# Designing a minibinder for glucosamine 6-phosphate N-acetyltransferase

The target is glucosamine 6-phosphate N-acetyltransferase from Poales.

Target sequence: MTQTQACFADLATLGDNHYVGVIEDPVSGRILASGSVLIERKFIRGGCKVGHIEDVVVDKAARRIHLGQRIVDHLVHYAKTIGCYKVILDCKPDLRGFYKKCGFVESNVQMALYF

Starting binder sequence: SPEMREAMRRLRRALREGQRLSRRAREEMGGMSRAERLALAEEMLRARHRLAKHFFQLRRVSAEQGASEDVRQLIREAARELRVMSELHAQLRQ

Structure prediction before any mutation:
Amino acid sequence: MTQTQACFADLATLGDNHYVGVIEDPVSGRILASGSVLIERKFIRGGCKVGHIEDVVVDKAARRIHLGQRIVDHLVHYAKTIGCYKVILDCKPDLRGFYKKCGFVESNVQMALYF
Amino acid sequence: SPEMREAMRRLRRALREGQRLSRRAREEMGGMSRAERLALAEEMLRARHRLAKHFFQLRRVSAEQGASEDVRQLIREAARELRVMSELHAQLRQ
Repeated sequence: MTQTQACFADLATLGDNHYVGVIEDPVSGRILASGSVLIERKFIRGGCKVGHIEDVVVDKAARRIHLGQRIVDHLVHYAKTIGCYKVILDCKPDLRGFYKKCGFVESNVQMALYF
Repeated sequence: SPEMREAMRRLRRALREGQRLSRRAREEMGGMSRAERLALAEEMLRARHRLAKHFFQLRRVSAEQGASEDVRQLIREAARELRVMSELHAQLRQ
């Protein structure tokens, strides 16, 4: 697989709430990177949208050719295209540097209550 | 590993469910009322969400542990089915 021949493939959205995107090697069909956006429609001001990036997974070989940044940029672009005014995500602390390079800033902390 | 085997098992189950619904849609949509098409669309939406969940679960395990050709093939099959289900869902709602 070559660095520049990987192509985005949209696995399509059911109704606009759950977008799944992948980067494939066009020759082998191997999935090199993948991720999703969940669309939250807010009630305020006629239904503003927030995109929630989820499930970013990048194969190790693809990291050397910047496919991590590319899949995230693709998901961000999708969210912008459908009218989200912001995109948010949660990540492990050791991924802060990576997402800062993608243009994200730290904003809040996640609180979880498990049952 | 046990984790990999369980992730594969779950994805295969979700994939078979998705494929069953896709076959039903292809074979029966022309004879369905609009109400029947919308009911199948709802069922397909739920099955696709489960398929996506297990697709990403196996993707995560594979990124940690490496993937054999069997695992890579299952991931490709699931990705194709996610696209097929989205296309059929759109058709059901026309």

All structures and outcomes here are computed predictions rather than measurements, and real binding may differ.

## The target surface around L11, L14 and I31

Design 1. Binder L82, in helix 3, rests against target L11. Would L82I be a predicted step backward from the reference, meaning the best design so far (here, the starting binder)?

Result: No, more like standing still. I82 keeps the contact, while binder R48 loses its hydrogen bond to the target L11 backbone. Either branched hydrocarbon seems adequate here, and the reference keeps L82.

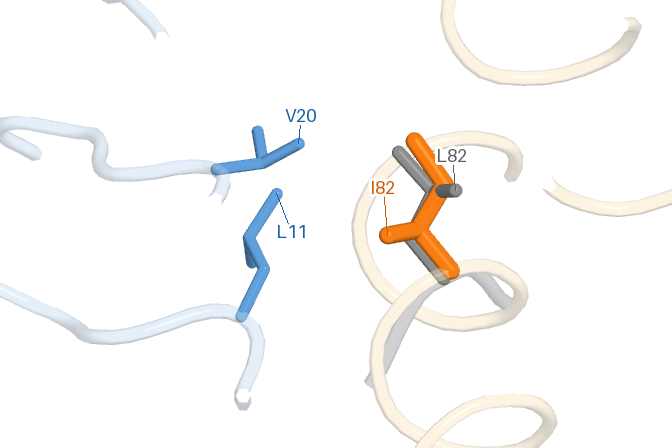
L82I beside target L11 and V20, with the old side chain gray, the new one orange and target residues blue. The close-ups each come from a single predicted structure, whose polar contacts are dashed; the description keeps to bonds found in a majority of the models.

Design 2. Binder R48, in helix 2, hydrogen-bonds to the backbone of target L11 and A12 and leans on L14. True or false: relative to the reference, R48F is expected to favor binding.

Result: False; it is expected to disfavor binding. F48 touches target A12, L14 and V20, and binder S86 gains a hydrogen bond to the target T13 backbone. In this setting, those gains apparently do not repay the loss of arginine's hydrogen bonds. R48 stays.

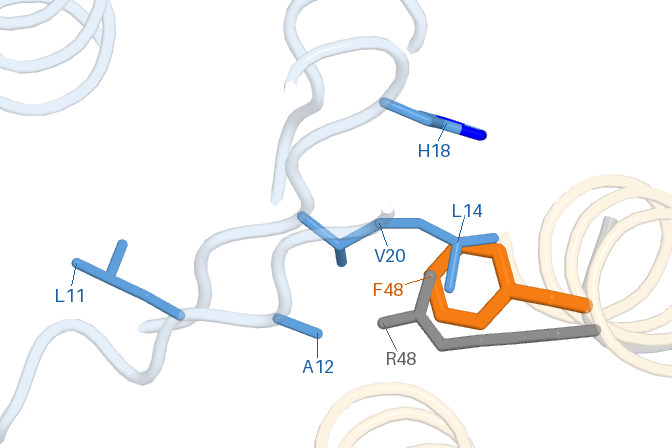
R48F with target L11, A12, L14, H18 and V20.

Design 3. Binder F55, in helix 2, grazes target V22 and S34, while binder I75, in helix 3, sits against target I31. Give a verdict on F55A with I75F: tighter, looser, or the same predicted binding?

Result: Far looser. No reliable bound arrangement emerges, so there are no new contacts to interpret. Removing one ring may cost support and adding another may crowd the interface, but the effects cannot be separated. Neither mutation is kept.

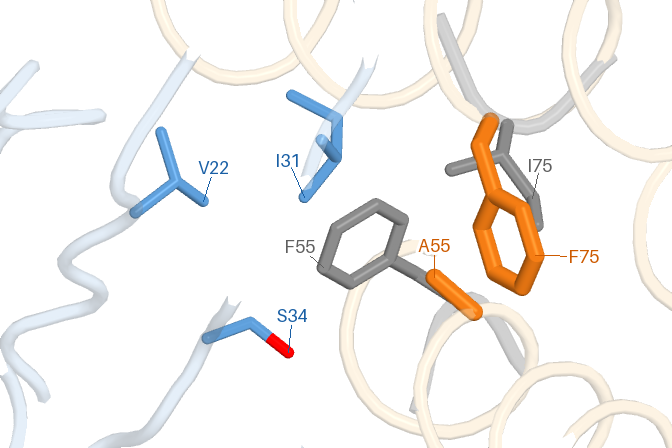
F55A and I75F laid onto the earlier design's pose, with target V22, I31 and S34.

Design 4. Binder L45, in helix 2, contacts target L14, and binder E64, in a loop, has no lasting target partner. For the variant with L45I and E64D, indicate the direction of any change in modelled binding.

Result: Upward: modelled binding improves. I45 has no stable target contact, but D64 forms a salt bridge with target R63. Binder A63 gains a backbone-to-backbone hydrogen bond with target K60, and binder R48 bonds to the target H18 backbone. The shorter acid may place its charge better, although neither mutation is tested alone. Both enter the reference.

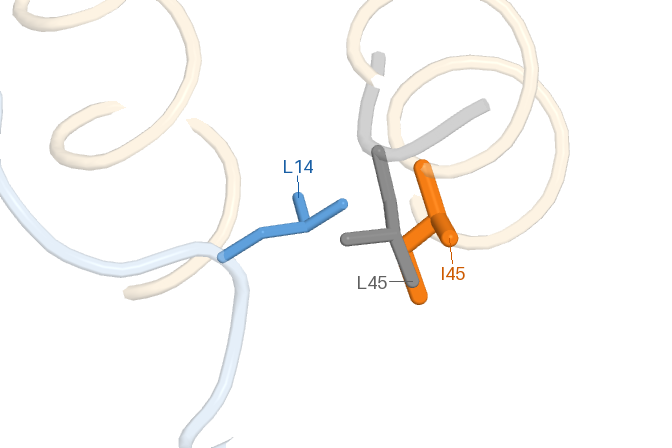
L45I beside target L14.

Design 5. Binder R48 now lies against target L14 and hydrogen-bonds to the target H18 backbone. Can R48I be regarded as beneficial for predicted engagement of the target?

Result: No, it is strongly detrimental. I48 makes no lasting contact and the binder shifts. Binder F55 reaches target L11, but the links to target K60 and R63 disappear. Isoleucine branches close to the backbone and may be the wrong shape to reach target L14 from here. The reference is unchanged.

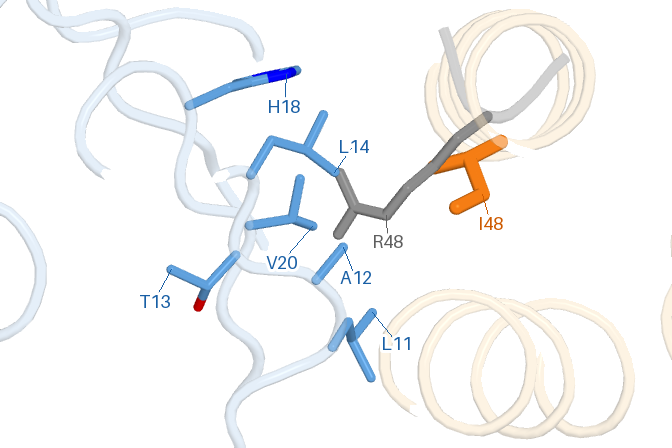
R48I with target L11 through L14, H18 and V20.

Design 6. Binder H49, in helix 2, only brushes target H18. I need a binder predicted to be at least as good as the reference. Does H49R clear that bar?

Result: Yes, and surpasses it. R49 forms a salt bridge with target D16 and a hydrogen bond to its backbone. The long, positive side chain probably reaches an acidic loop residue that histidine cannot. H49R is carried forward.

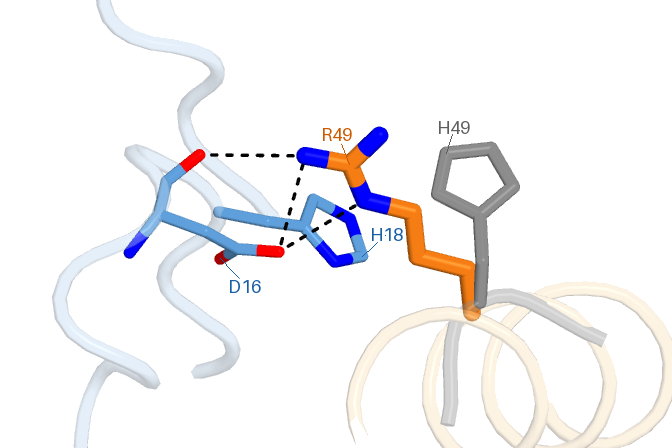
H49R with target D16 and H18.

## The target's strands and neighboring loops

Design 7. Binder R59, in helix 2, lies against target I31 and V57 and hydrogen-bonds to their backbones. It also bonds to target S34 and forms a salt bridge with target D59. Would R59M be a step backward?

Result: Yes, predicted binding worsens. M59 preserves the packing but none of the polar bonds. Binder A63 loses its bond to target K60, and binder D64 trades its salt bridge for a backbone hydrogen bond with K60. Methionine mimics arginine's nonpolar stem, which suggests that the charged tip matters. R59 stays.

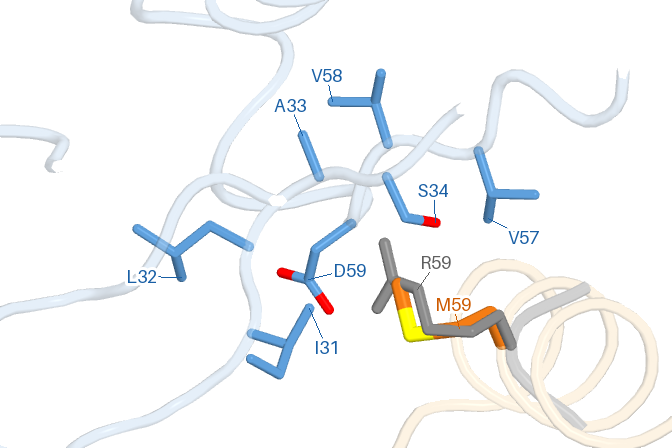
R59M with target I31, S34, V57 and D59.

Design 8. Binder R59 holds its network with target I31, S34, V57 and D59, and neighboring binder R60 pairs with target D55. True or false: R59Y with R60N would favor computed binding.

Result: False; computed binding suffers greatly. The binder cannot be placed on the target with any certainty. Removing both positive charges opposite the target's aspartates is a plausible cause, and the pair is discarded.

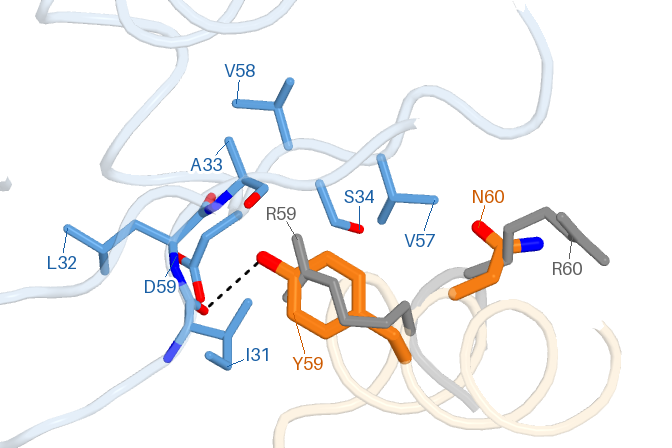
R59Y and R60N with target I31, S34, V57 and D59.

Design 9. Binder F56, in helix 2, covers target V20, S34, G35, S36 and D55. Give a verdict on F56L: tighter, looser, or the same predicted binding?

Result: Looser. L56 retains only target V20 and D55. Binder F55 gains packing against target L11 and V22, but contacts with target R30, K60 and R63 are lost elsewhere. Glycine leaves a strand's backbone exposed, and a flat ring probably covers target G35 better than leucine can. F56 stays.

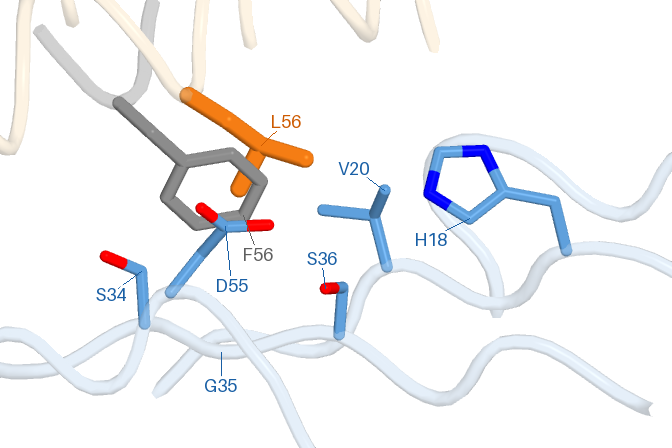
F56L with target V20, S34, G35, S36 and D55.

Design 10. In helix 3, binder R72 touches target R30, bringing like charges together, and binder A79 touches target L11. For R72H with A79W, which way does modelled binding move, if at all?

Result: Upward: modelled binding improves. H72 still contacts target R30. W79 spreads over target D10, A12, V20, V22 and I31 and hydrogen-bonds to E24. Binder E69 gains a salt bridge with target R30, though binder R76 now brings its own positive charge near that residue. Broad coverage by tryptophan and reduced repulsion at position 72 may both contribute. The reference takes both mutations.

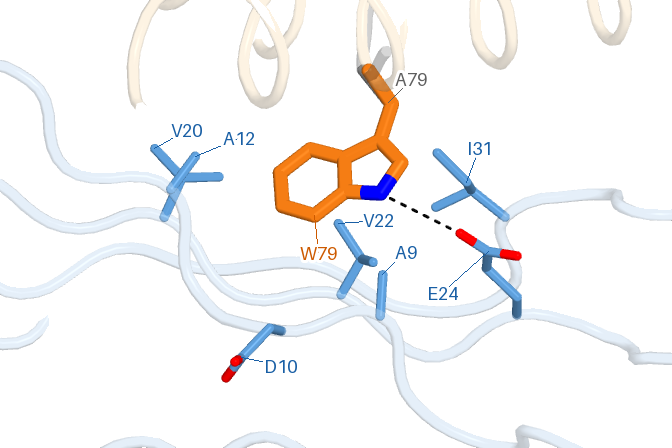
A79W with target D10, A12, V20, V22, E24 and I31.

Design 11. Binder R60 forms a salt bridge with target D55. Can R60V be regarded as beneficial for predicted engagement?

Result: No, it is detrimental. V60 merely skims target V57, and the bridge between binder D64 and target R63 also disappears. A short nonpolar side chain appears unable to make up for the lost charge pairing, so R60 remains.

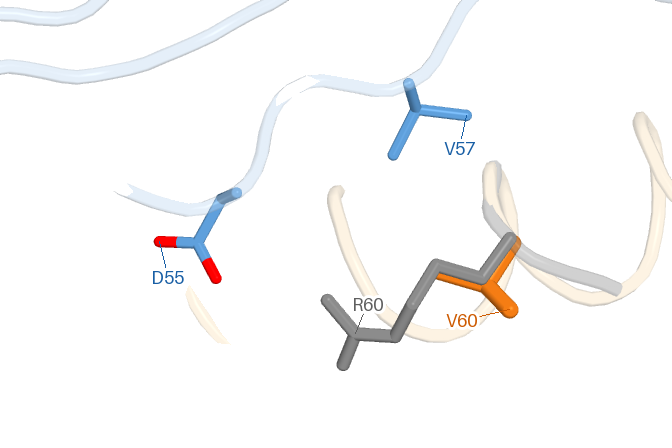
R60V with target D55 and V57.

Design 12. Binder S86, in helix 3, hydrogen-bonds to the target T13 backbone. I need predicted binding at least as good as the reference's. Does S86M clear that bar?

Result: Yes, it roughly matches it. M86 has no persistent target contact, which suggests that the serine bond adds little, perhaps because water can serve the same backbone group. With no clear gain, the reference keeps S86.

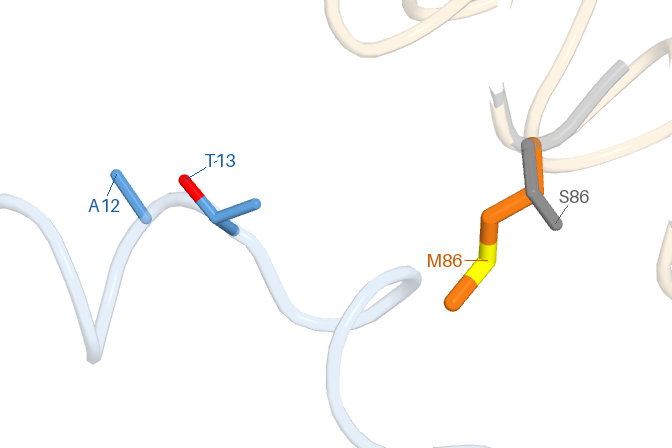
S86M with target A12 and T13.

Design 13. Binder I45 lightly touches target L14, and binder D64 pairs with target R63. Would I45F with D64S be a step backward?

Result: Yes, expected binding worsens. F45 settles against target G15, while S64 finds no regular partner. The missing salt bridge is a likely cost, but the larger ring could also contribute. Neither mutation is adopted.

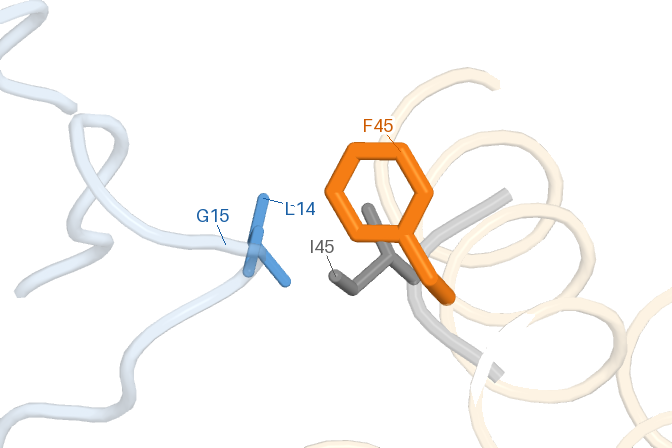
I45F with target L14 and G15.

Design 14. Binder F56 covers target V20, S34 through S36, and D55. Binder R59 engages target I31, A33, S34, V57 and D59. True or false: F56W with R59Q is predicted to favor binding.

Result: False; it is predicted to disfavor binding severely. W56 touches target H18, V20, S36 and D55 but leaves S34 and G35. Q59 keeps hydrogen bonds to target I31 and S34 but lets go of A33, V57 and D59. Binder R60 also loses its salt bridge. A bulkier ring beside a shorter, neutral side chain probably fits poorly, despite new contacts with target L14 and S28 elsewhere. The reference stands.

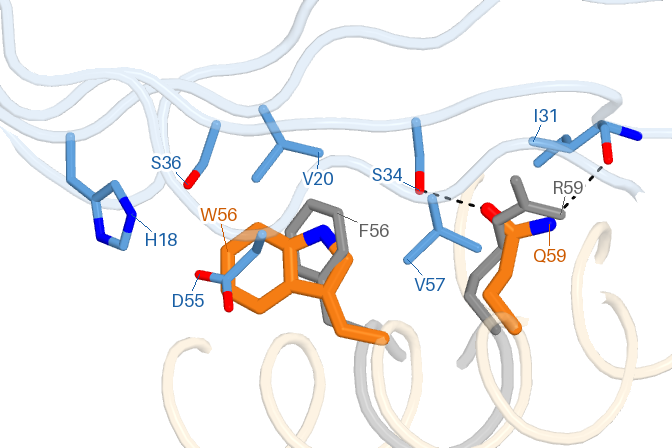
F56W and R59Q with target H18, V20, I31, S34, S36, D55 and V57.

## Around target R30 and I31

Design 15. Binder D64 pairs with target R63, and binder I75 rests on target I31. Give a verdict on D64Y with I75V: tighter, looser, or the same computed binding?

Result: Looser. Y64 makes no stable target contact, V75 still meets target I31, and binder R83 gains packing against target D10. The lost loop salt bridge is again a plausible explanation, though trimming position 75 may matter too. Both mutations are dropped.

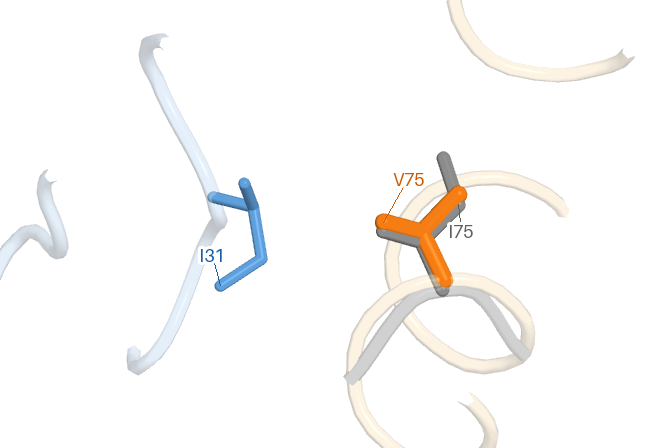
I75V beside target I31.

Design 16. Binder R59 ties together target I31, A33, S34, V57 and D59, while binder E69, in helix 3, pairs with target R30. For R59N with E69D, indicate the direction of any predicted change in binding.

Result: Downward: predicted binding deteriorates. N59 touches only target V57, and D69 loses its partner. Both side chains seem too short to preserve the earlier polar bonds, and new packing by binder A52 and R60 apparently does not compensate. The reference is retained.

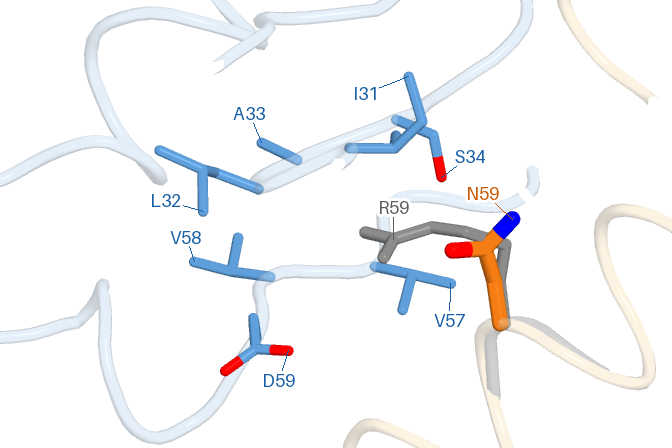
R59N with target I31, A33, S34, V57 and D59.

## Along target T13 and L14

Design 17. Binder E69 forms a salt bridge with target R30, and binder S86 bonds to the target T13 backbone. Can E69Q with S86Y be regarded as beneficial for modelled engagement?

Result: No, it is inconsequential. Neither new residue holds a target contact, but binder R48 gains a salt bridge with target D16 and binder H89 meets target G15. The lost bonds may be dispensable, or these gains may offset them. The pair is not carried forward.

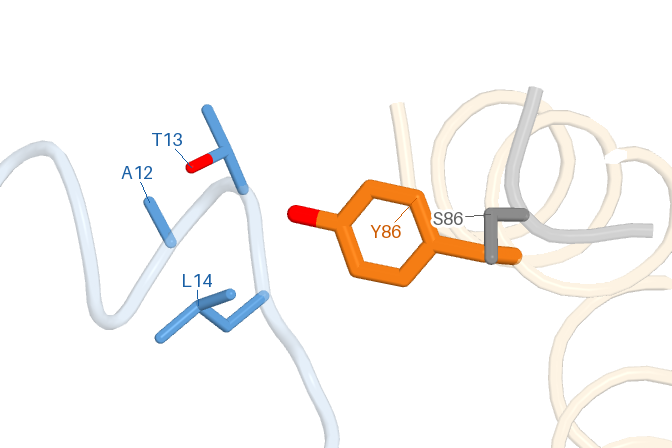
S86Y with target A12, T13 and L14.

Design 18. Binder R48 now hydrogen-bonds to the target T13 backbone and leans on target L14. I need a binder expected to do at least as well as the reference. Does R48L clear that bar?

Result: Yes, and surpasses it. L48 gives up the hydrogen bond but stays against target L14, where binder I45 joins it. Binder F55 exchanges target I31 for V22, and binder W79 gains a hydrogen bond to target D10. Leucine's shape may suit this nonpolar patch better than phenylalanine or isoleucine, although those were tried in earlier references. R48L is adopted.

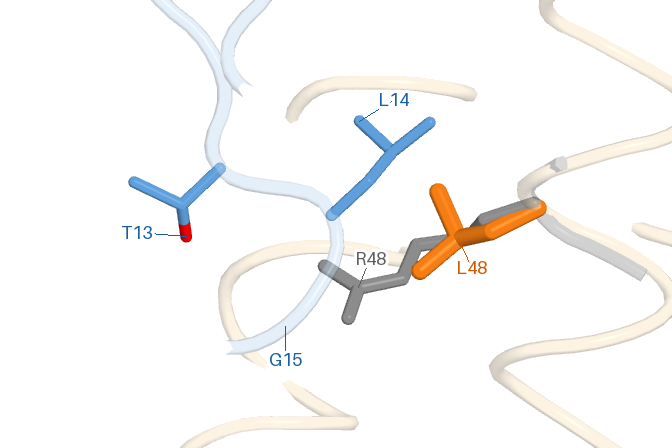
R48L with target T13, L14 and G15.

Design 19. Binder A52, in helix 2, makes only glancing contact with target L14. Would A52S be a step backward in predicted binding?

Result: No, more like standing still. S52 skims target L14, H18 and V20 without forming a hydrogen bond to them, so its hydroxyl seems to add little. A52 stays.

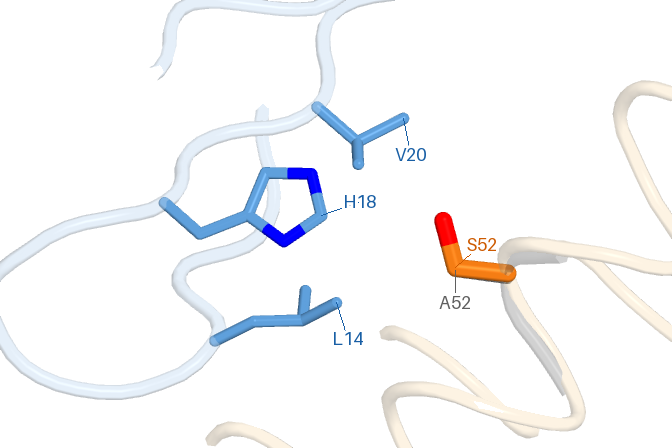
A52S with target L14, H18 and V20.

## The interface as a whole

Design 18 is the best overall and is predicted to bind far better than the starting binder. It carries L45I, R48L, H49R, E64D, R72H and A79W.

Final binder sequence: SPEMREAMRRLRRALREGQRLSRRAREEMGGMSRAERLALAEEMIRALRRLAKHFFQLRRVSADQGASEDVHQLIREAWRELRVMSELHAQLRQ

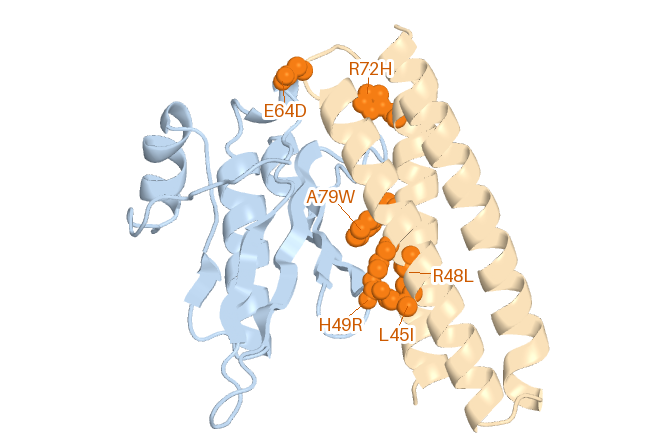
The final complex, with the target pale blue, the binder pale orange and the side chains that differ from the start as orange spheres.

The predictions favor a helix 2 that lays F56 over target S34 through S36, with R59 bonding to the target's backbone and D59, and R60 pairing with target D55. They also favor aspartate at binder position 64, opposite target R63. In helix 3, tryptophan at 79 across the target's strands and histidine at 72 beside target R30 are favored as a pair.

Near target L14, the preferred binder residue at 48 is leucine. Arginine at 49 helps when introduced, although its bridge to target D16 is not among the final contacts. Binder positions 52, 82 and 86 tolerate the substitutions tried, and the E69 salt bridge appears expendable.

The predictions argue against removing the binder's charges at 59, 60 or 64, replacing F56, placing isoleucine or phenylalanine at 48, or combining F55A with I75F. Overall, they favor well-fitted aromatic rings over the target's strands, flanked by charged side chains of the right length to meet their partners.